User: The target is ribosomal protein L25 (general stress protein Ctc) from Clostridium cadaveris.

Target sequence: MEAKTFKVYQRTKNEKINQLRKNKEIPCVIYGKSLEQSLLIKIDKSELIRMLNSKNVNSLITFRLNRKRLKCLIKEVQKDNNHDILHIDLLCLNKKKVVI

Starting nanobody, numbered sequentially: QVQLQESGGGLVQAGGSLRLSCAASRSILDKTIVNWYRQPPGMQRELVATIFRKGSTDYADSVKGRFTISRDRARNTVYLQMNSLKPEDTGVYYCNAPGFDPESLDYEDYWGQGTQVTVSS

Modelled complex:
């Protein structure tokens, strides 16, 4: 049975972190040999919290970026002193090249 | 503003070794994920090796056992040791740091200019 798919959006380097925080969005970065370059993405904070509270945090998680599906492991979650999530590092394990 | 500079590329015979270096203009490489990519002639750029913030590593299957990525935190430098080089390892090698530093909130995607590696048969 396939795990829940989590919707993400691409971000640009012009998007400031304070704007993401005000919009309740968490920045993430995706790396992997199937990607020509790292992907700068964002996810809604509420959706991310539901993901991290699931038993799947140490397993392969599917993210949806537009019409593409990215199967990733969570490599690291960065949190502040209040345990609020600042940023997430994701390792993409897709076997075929993904062009965004 | 961070600038990455690769060095250590060159011409080497098959079976030989090279060590690539990636240095940053300020202290950031001990705080970020660092990648090495390569672009073979006429092909798309591909990820070769990654070192994560806490020191774990990951490699493309084609280089496992031959290449080692490492970090020298004191010198703010990341290395790629390339052993048992093959002609198919020929390409331009790029260092990449998609920056995140909690103290500075740096989310910029930093790339070096690349260094040429040519492996002759």
């Amino acid at each position: 049975m396939e795990a829940k798919t989590f919707k993400v959006y691409q971000r640009t380097k012009n998007e400031k972190i304070n704007q993401l925080r005000k919009n309740k969005e968490i920045p993430c970065v995706i790396y992997g040999k199937s990607l020509e370059q790292s992907l700068l993405i964002k996810i809604d904070k509420s959706e991310l919290i539901r993901m991290l509270n699931s038993k799947n945090v140490n397993s392969l998680i599917t993210f949806r970026l537009n019409r593409k599906r990215l199967k990733c492991l969570i490599k690291e979650v960065q949190k502040d002193n209040n345990h609020d999530i600042l940023h997430i590092d994701l390792l993409c394990l897709n076997k075929k090249k993904v062009v965004i | 503003q961070v600038q990455l500079q690769e060095s250590g590329g060159g011409l080497v015979q098959a079976g030989g070794s090279l060590r690539l270096s990636c240095a940053a203009s300020r202290s950031i490489l001990d705080k970020t994920i660092v990648n090495w990519y390569r672009q073979p002639p006429g092909m798309q750029r591909e990820l070769v090796a990654t070192i994560f913030r806490k020191g774990s590593t990951d490699y493309a299957d084609s280089v496992k056992g031959r290449f080692t990525i490492s970090r020298d935190r004191a010198r703010n430098t990341v290395y790629l040791q390339m052993n048992s080089l093959k002609p198919e390892d020929t390409g331009v090698y790029y260092c990449n740091a998609p920056g995140f530093d909690p103290e500075s909130l740096d989310y910029e995607d930093y790339w070096g200019q690349g260094t040429q590696v040519t492996v002759s048969s």

Advisor: All structures and binding effects here are computed, not measured.

User: What happens with R to L at nanobody position 53 and F to I at 100? In CDR2, R53 forms salt bridges with target E76 and D89; in CDR3, F100 rests against target Q78, L86 and H87.

Advisor: The predicted effect is strongly negative. No reliable pose emerges. Losing the charge pairing, the aromatic ring or both could be responsible.

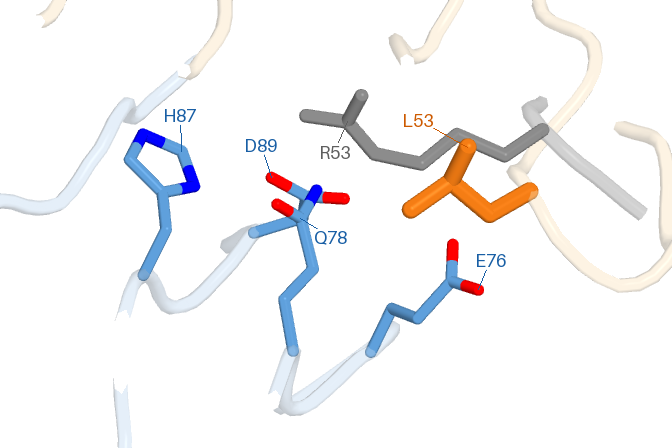
R to L at 53 near target E76, Q78 and D89, with old side chains gray, new ones orange and target residues blue. Each close-up shows one of several predicted models, with close polar atoms joined by dashes; the discussion ignores those that don't recur across predictions.

User: What about I to Y at 33, again with F to I at 100? I33, in CDR1, touches target Y31 and D89.

Advisor: This variant underperforms badly in silico, and its placement is uncertain. Tyrosine may be too bulky, but the edit at 100 could also explain it.

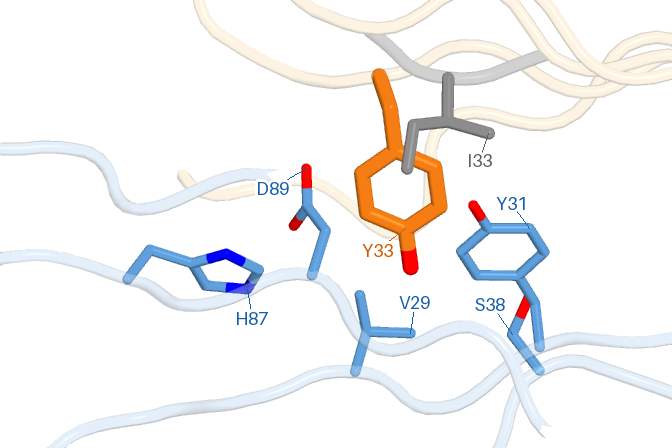
I to Y at 33, near target V29, Y31 and D89.

User: And P to V at 98, in CDR3? The proline lies against target V29.

Advisor: It is computed to be very unfavorable, with no dependable pose. Valine is also nonpolar, so proline's restraint on the loop may be what matters.

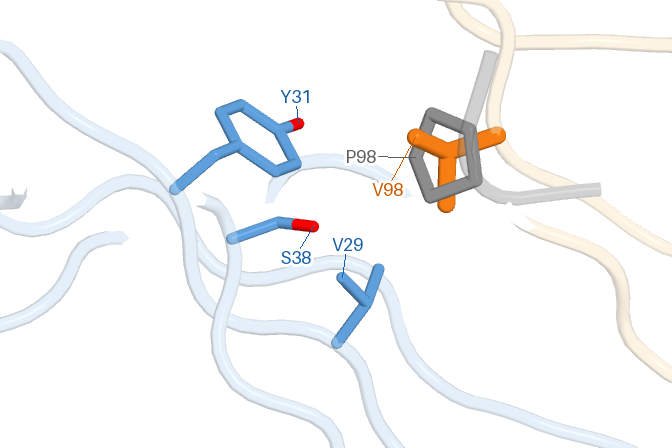
P to V at 98, near target V29, Y31 and S38.

User: Take L to Y at 105 with Y to Q at 107. Both CDR3 residues touch target I17, and Y107 also meets P27 and H87.

Advisor: The pair is predicted to be harmful. The model cannot settle on a pose, though removing the ring at 107 plausibly costs packing.

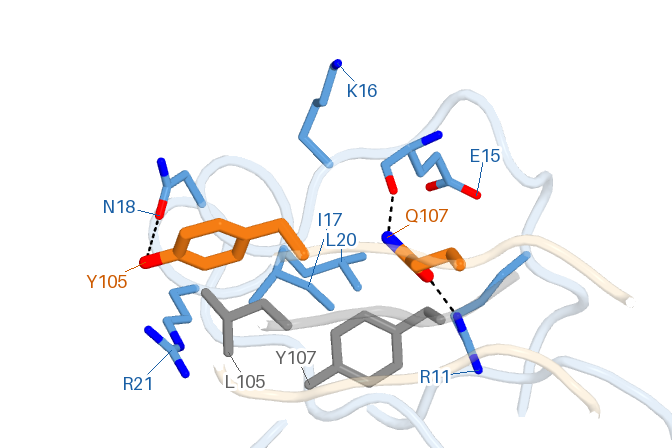
L to Y at 105 and Y to Q at 107, near target R11, I17 and L20.

User: How about F to L at 52 with D to Y at 58, both in CDR2? F52 leans on target K75, while D58 only grazes target L91.

Advisor: This variant is less likely to bind, by the model, so the starting design stays. Without a trustworthy pose, contacts cannot explain why.

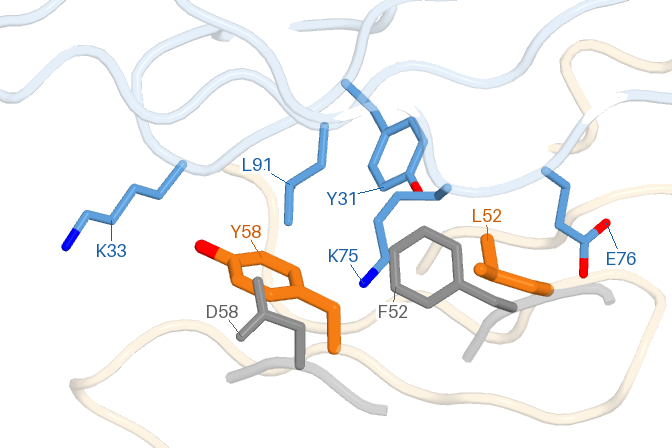
F to L at 52 and D to Y at 58, near target Y31, K75 and L91.

User: Suppose F to L at 52 comes with S to D at 56, where the serine just brushes target K75.

Advisor: That outperforms the start in silico and becomes the best design so far. L52 touches target Y31, K75 and E76, while D56 makes no lasting contact. Nanobody T50 and D58 also engage Y31, the latter by a hydrogen bond, although some CDR3 contacts disappear. Leucine may let CDR2 sit closer, and the previous variant may have suffered from losing D58, but neither edit is isolated.

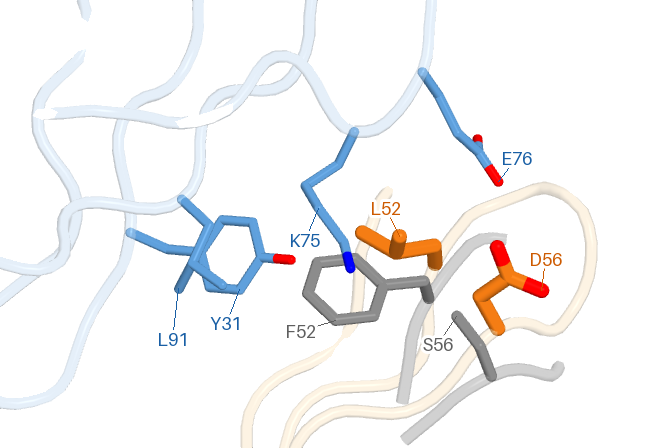
F to L at 52 and S to D at 56, near target Y31, K75 and E76.

User: On that background, what does D to Q at 106 do? This CDR3 aspartate has no stable target contact.

Advisor: Its predicted effect is negative. Q106 merely skims target K16. Removing a negative charge near that lysine may weaken attraction.

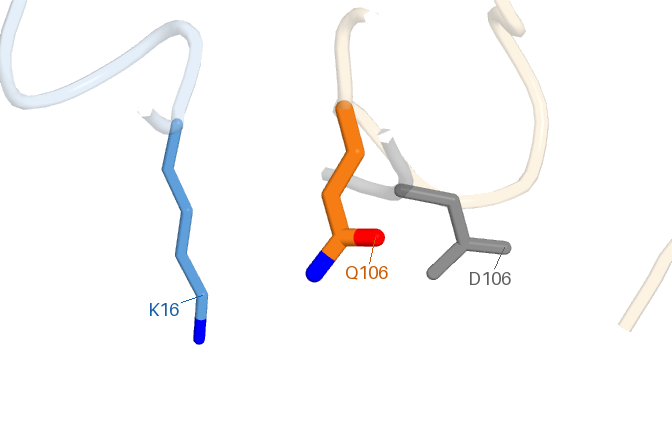
D to Q at 106 near target K16, with the old binder overlaid on the new pose.

User: And I to V at 33, where isoleucine meets target Y31 and D89?

Advisor: The nanobody becomes far less likely to bind, by the model. No convincing pose appears; valine is perhaps too short to fill the space.

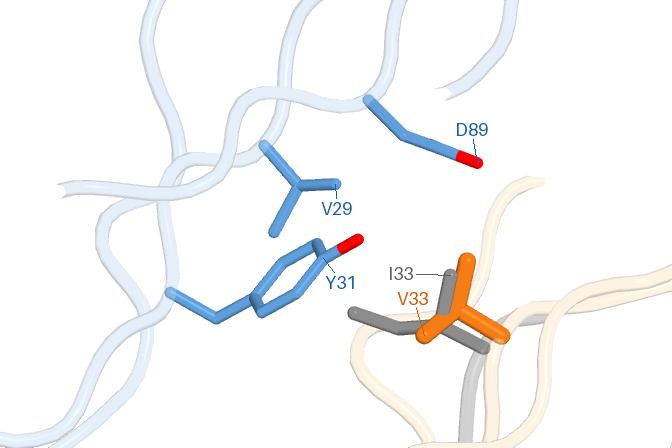
I to V at 33, near target V29, Y31 and D89.

User: Consider L to F at 29, in CDR1, with L to F at 52. L29 makes no persistent target contact, while L52 touches target Y31, K75 and E76.

Advisor: Together they are computed to be highly unfavorable, and the pose is unresolved. This fits a preference for leucine at 52, but the edit at 29 might disturb CDR1.

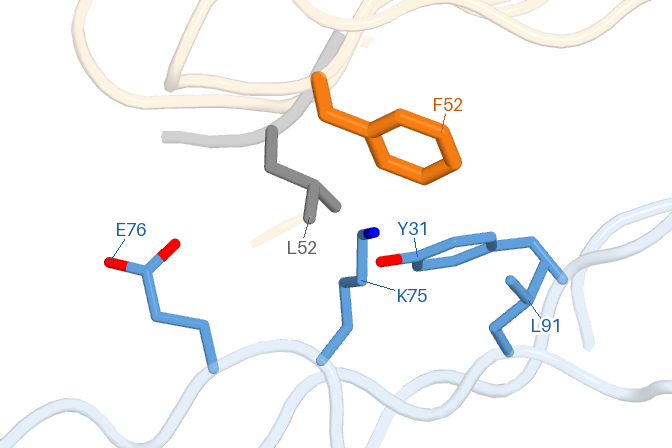
L to F at 52, near target Y31, K75 and E76.

User: What about L to V at 52 with R to L at 53? Beside those L52 contacts, R53 now hydrogen-bonds to target H87 and pairs with D89.

Advisor: They are predicted to be very harmful, leaving no credible pose. Valine shortens the reach and leucine removes the charge; either could matter.

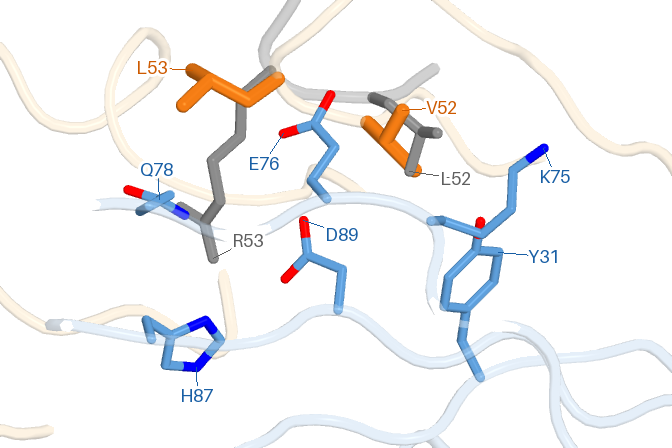
L to V at 52 and R to L at 53, near target Y31, E76 and D89.

User: Next is L to R at 52 with D to I at 109. L52 sits by target Y31 and K75, and D109, in CDR3, touches target L40.

Advisor: The variant underperforms by a wide margin in silico. I109 still touches L40. R52 hydrogen-bonds to Y31 but brings positive charge beside K75, and nanobody D58 loses its bond to Y31. Repulsion is a plausible cause, though the edits come together.

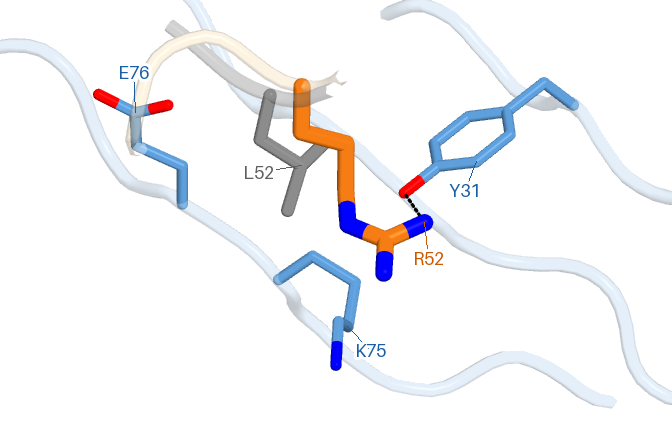
L to R at 52, near target Y31, K75 and E76.

User: And T to V at 50 with R to Q at 53? T50, in CDR2, touches target Y31, and R53 engages target E76, Q78, H87 and D89.

Advisor: The predicted effect is sharply negative, with no reliable placement. Glutamine cannot form salt bridges, which may explain it, although T50 loses its hydroxyl too.

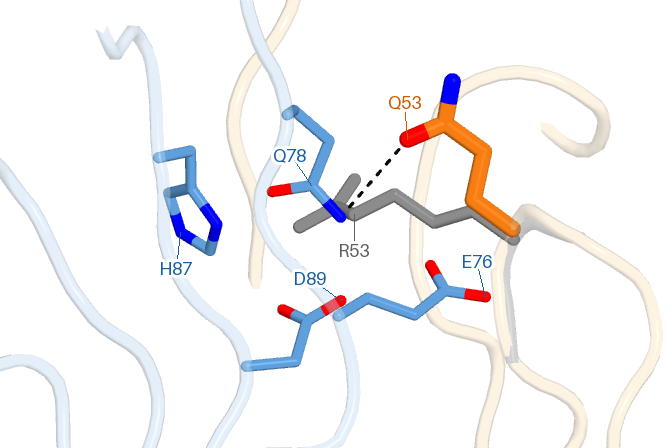
R to Q at 53, near target E76, H87 and D89.

User: How does I to L at 33 fare? The isoleucine contacts target Y31 and D89.

Advisor: It is computed to be favorable and is carried forward. L33 keeps both contacts and adds target V29, while nanobody R53 switches its salt bridge from D89 to E76. Leucine branches farther from the backbone, which probably suits this spot better than isoleucine or valine.

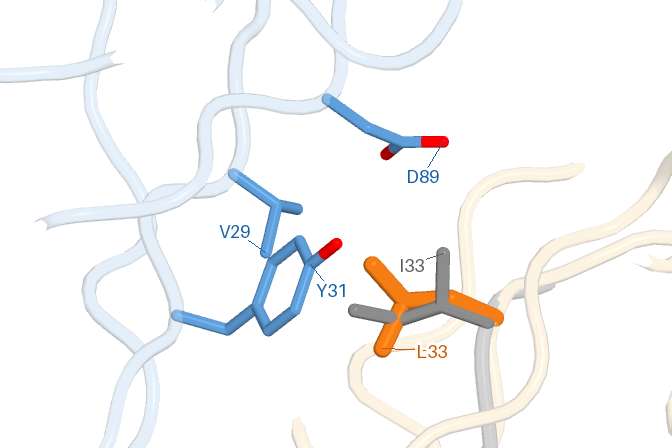
I to L at 33, near target V29, Y31 and D89.

User: With L33 in place, what about D to Q at 106, where aspartate still lacks a steady contact?

Advisor: It underperforms the best design so far in silico. Q106 now rests against target K16, but nanobody L33 loses V29, and F100 loses P27 and Q78. Aspartate may help through its charge or by shaping the loop.

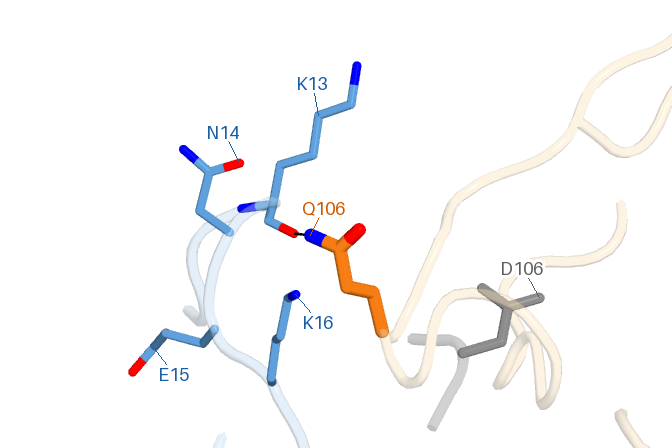
D to Q at 106, near target K13, E15 and K16.

User: What of D to S at 56 with L to D at 105? D56 grazes target K75, and L105 only skims target I17 and R21.

Advisor: The pair is predicted to be helpful, and both edits are kept. S56 remains marginal. D105 nestles against target K16, I17 and N18, hydrogen-bonding to the backbone of I17 and N18 and to the N18 side chain. Aspartate suits the exposed backbone NH groups at a helix start, so this probably drives the gain, though it is not tested alone.

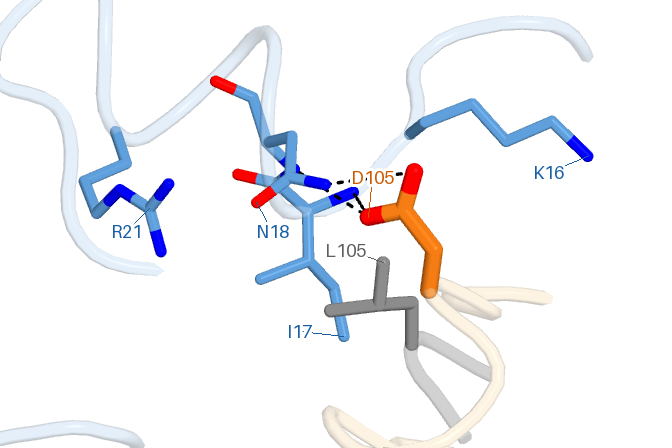
L to D at 105, near target K16, I17 and N18.

User: And L to R at 52 by itself? The leucine now touches target Y31, K75 and D89.

Advisor: Binding is far less likely, by the model. R52 again bonds to Y31 and crowds K75 with like charge, while nanobody D58 loses its Y31 bond. This edit alone suffices for a large drop, probably through repulsion and disruption around Y31.

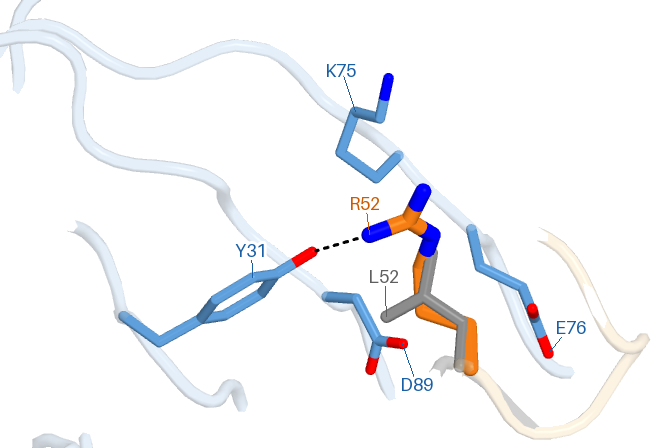
L to R at 52, near target Y31, K75 and D89.

User: Which design is best overall, and what does this target want?

Advisor: The design with L33, L52 and D105 far outperforms the start in silico, with a confidently modelled interface.

Its sequence: QVQLQESGGGLVQAGGSLRLSCAASRSILDKTLVNWYRQPPGMQRELVATILRKGSTDYADSVKGRFTISRDRARNTVYLQMNSLKPEDTGVYYCNAPGFDPESDDYEDYWGQGTQVTVSS

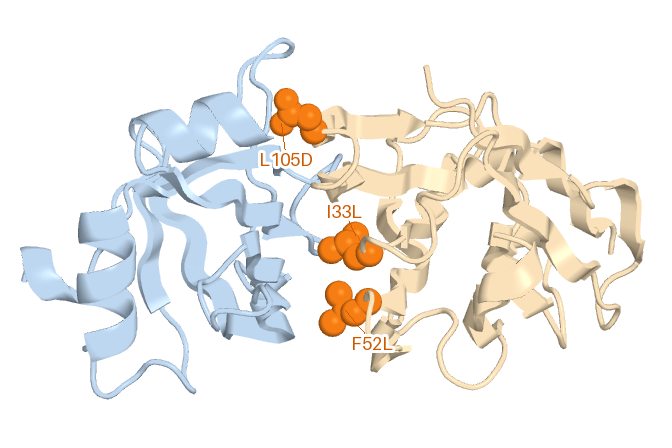
The final complex, with the target pale blue, the binder pale orange and side chains that differ from the start as orange spheres.

The predictions favor leucine at nanobody positions 33 and 52, flanking target Y31, and aspartate at 105 to hydrogen-bond with target I17 and N18. They favor keeping P98 against target V29, and D106 despite its lack of steady contacts.

Other modelled anchors are changed only in pairs, so their individual importance is inferred: positive R53 by target E76, negative D58 by target Y31 and K75, and aromatic F100 and Y107 around target P27. Framework Y37, R45 and L47 hold the target loop from G32 to S38 but are never varied.

The predictions argue most clearly against valine at 33 or 98, glutamine at 106, and a positive side chain at 52 beside target K75.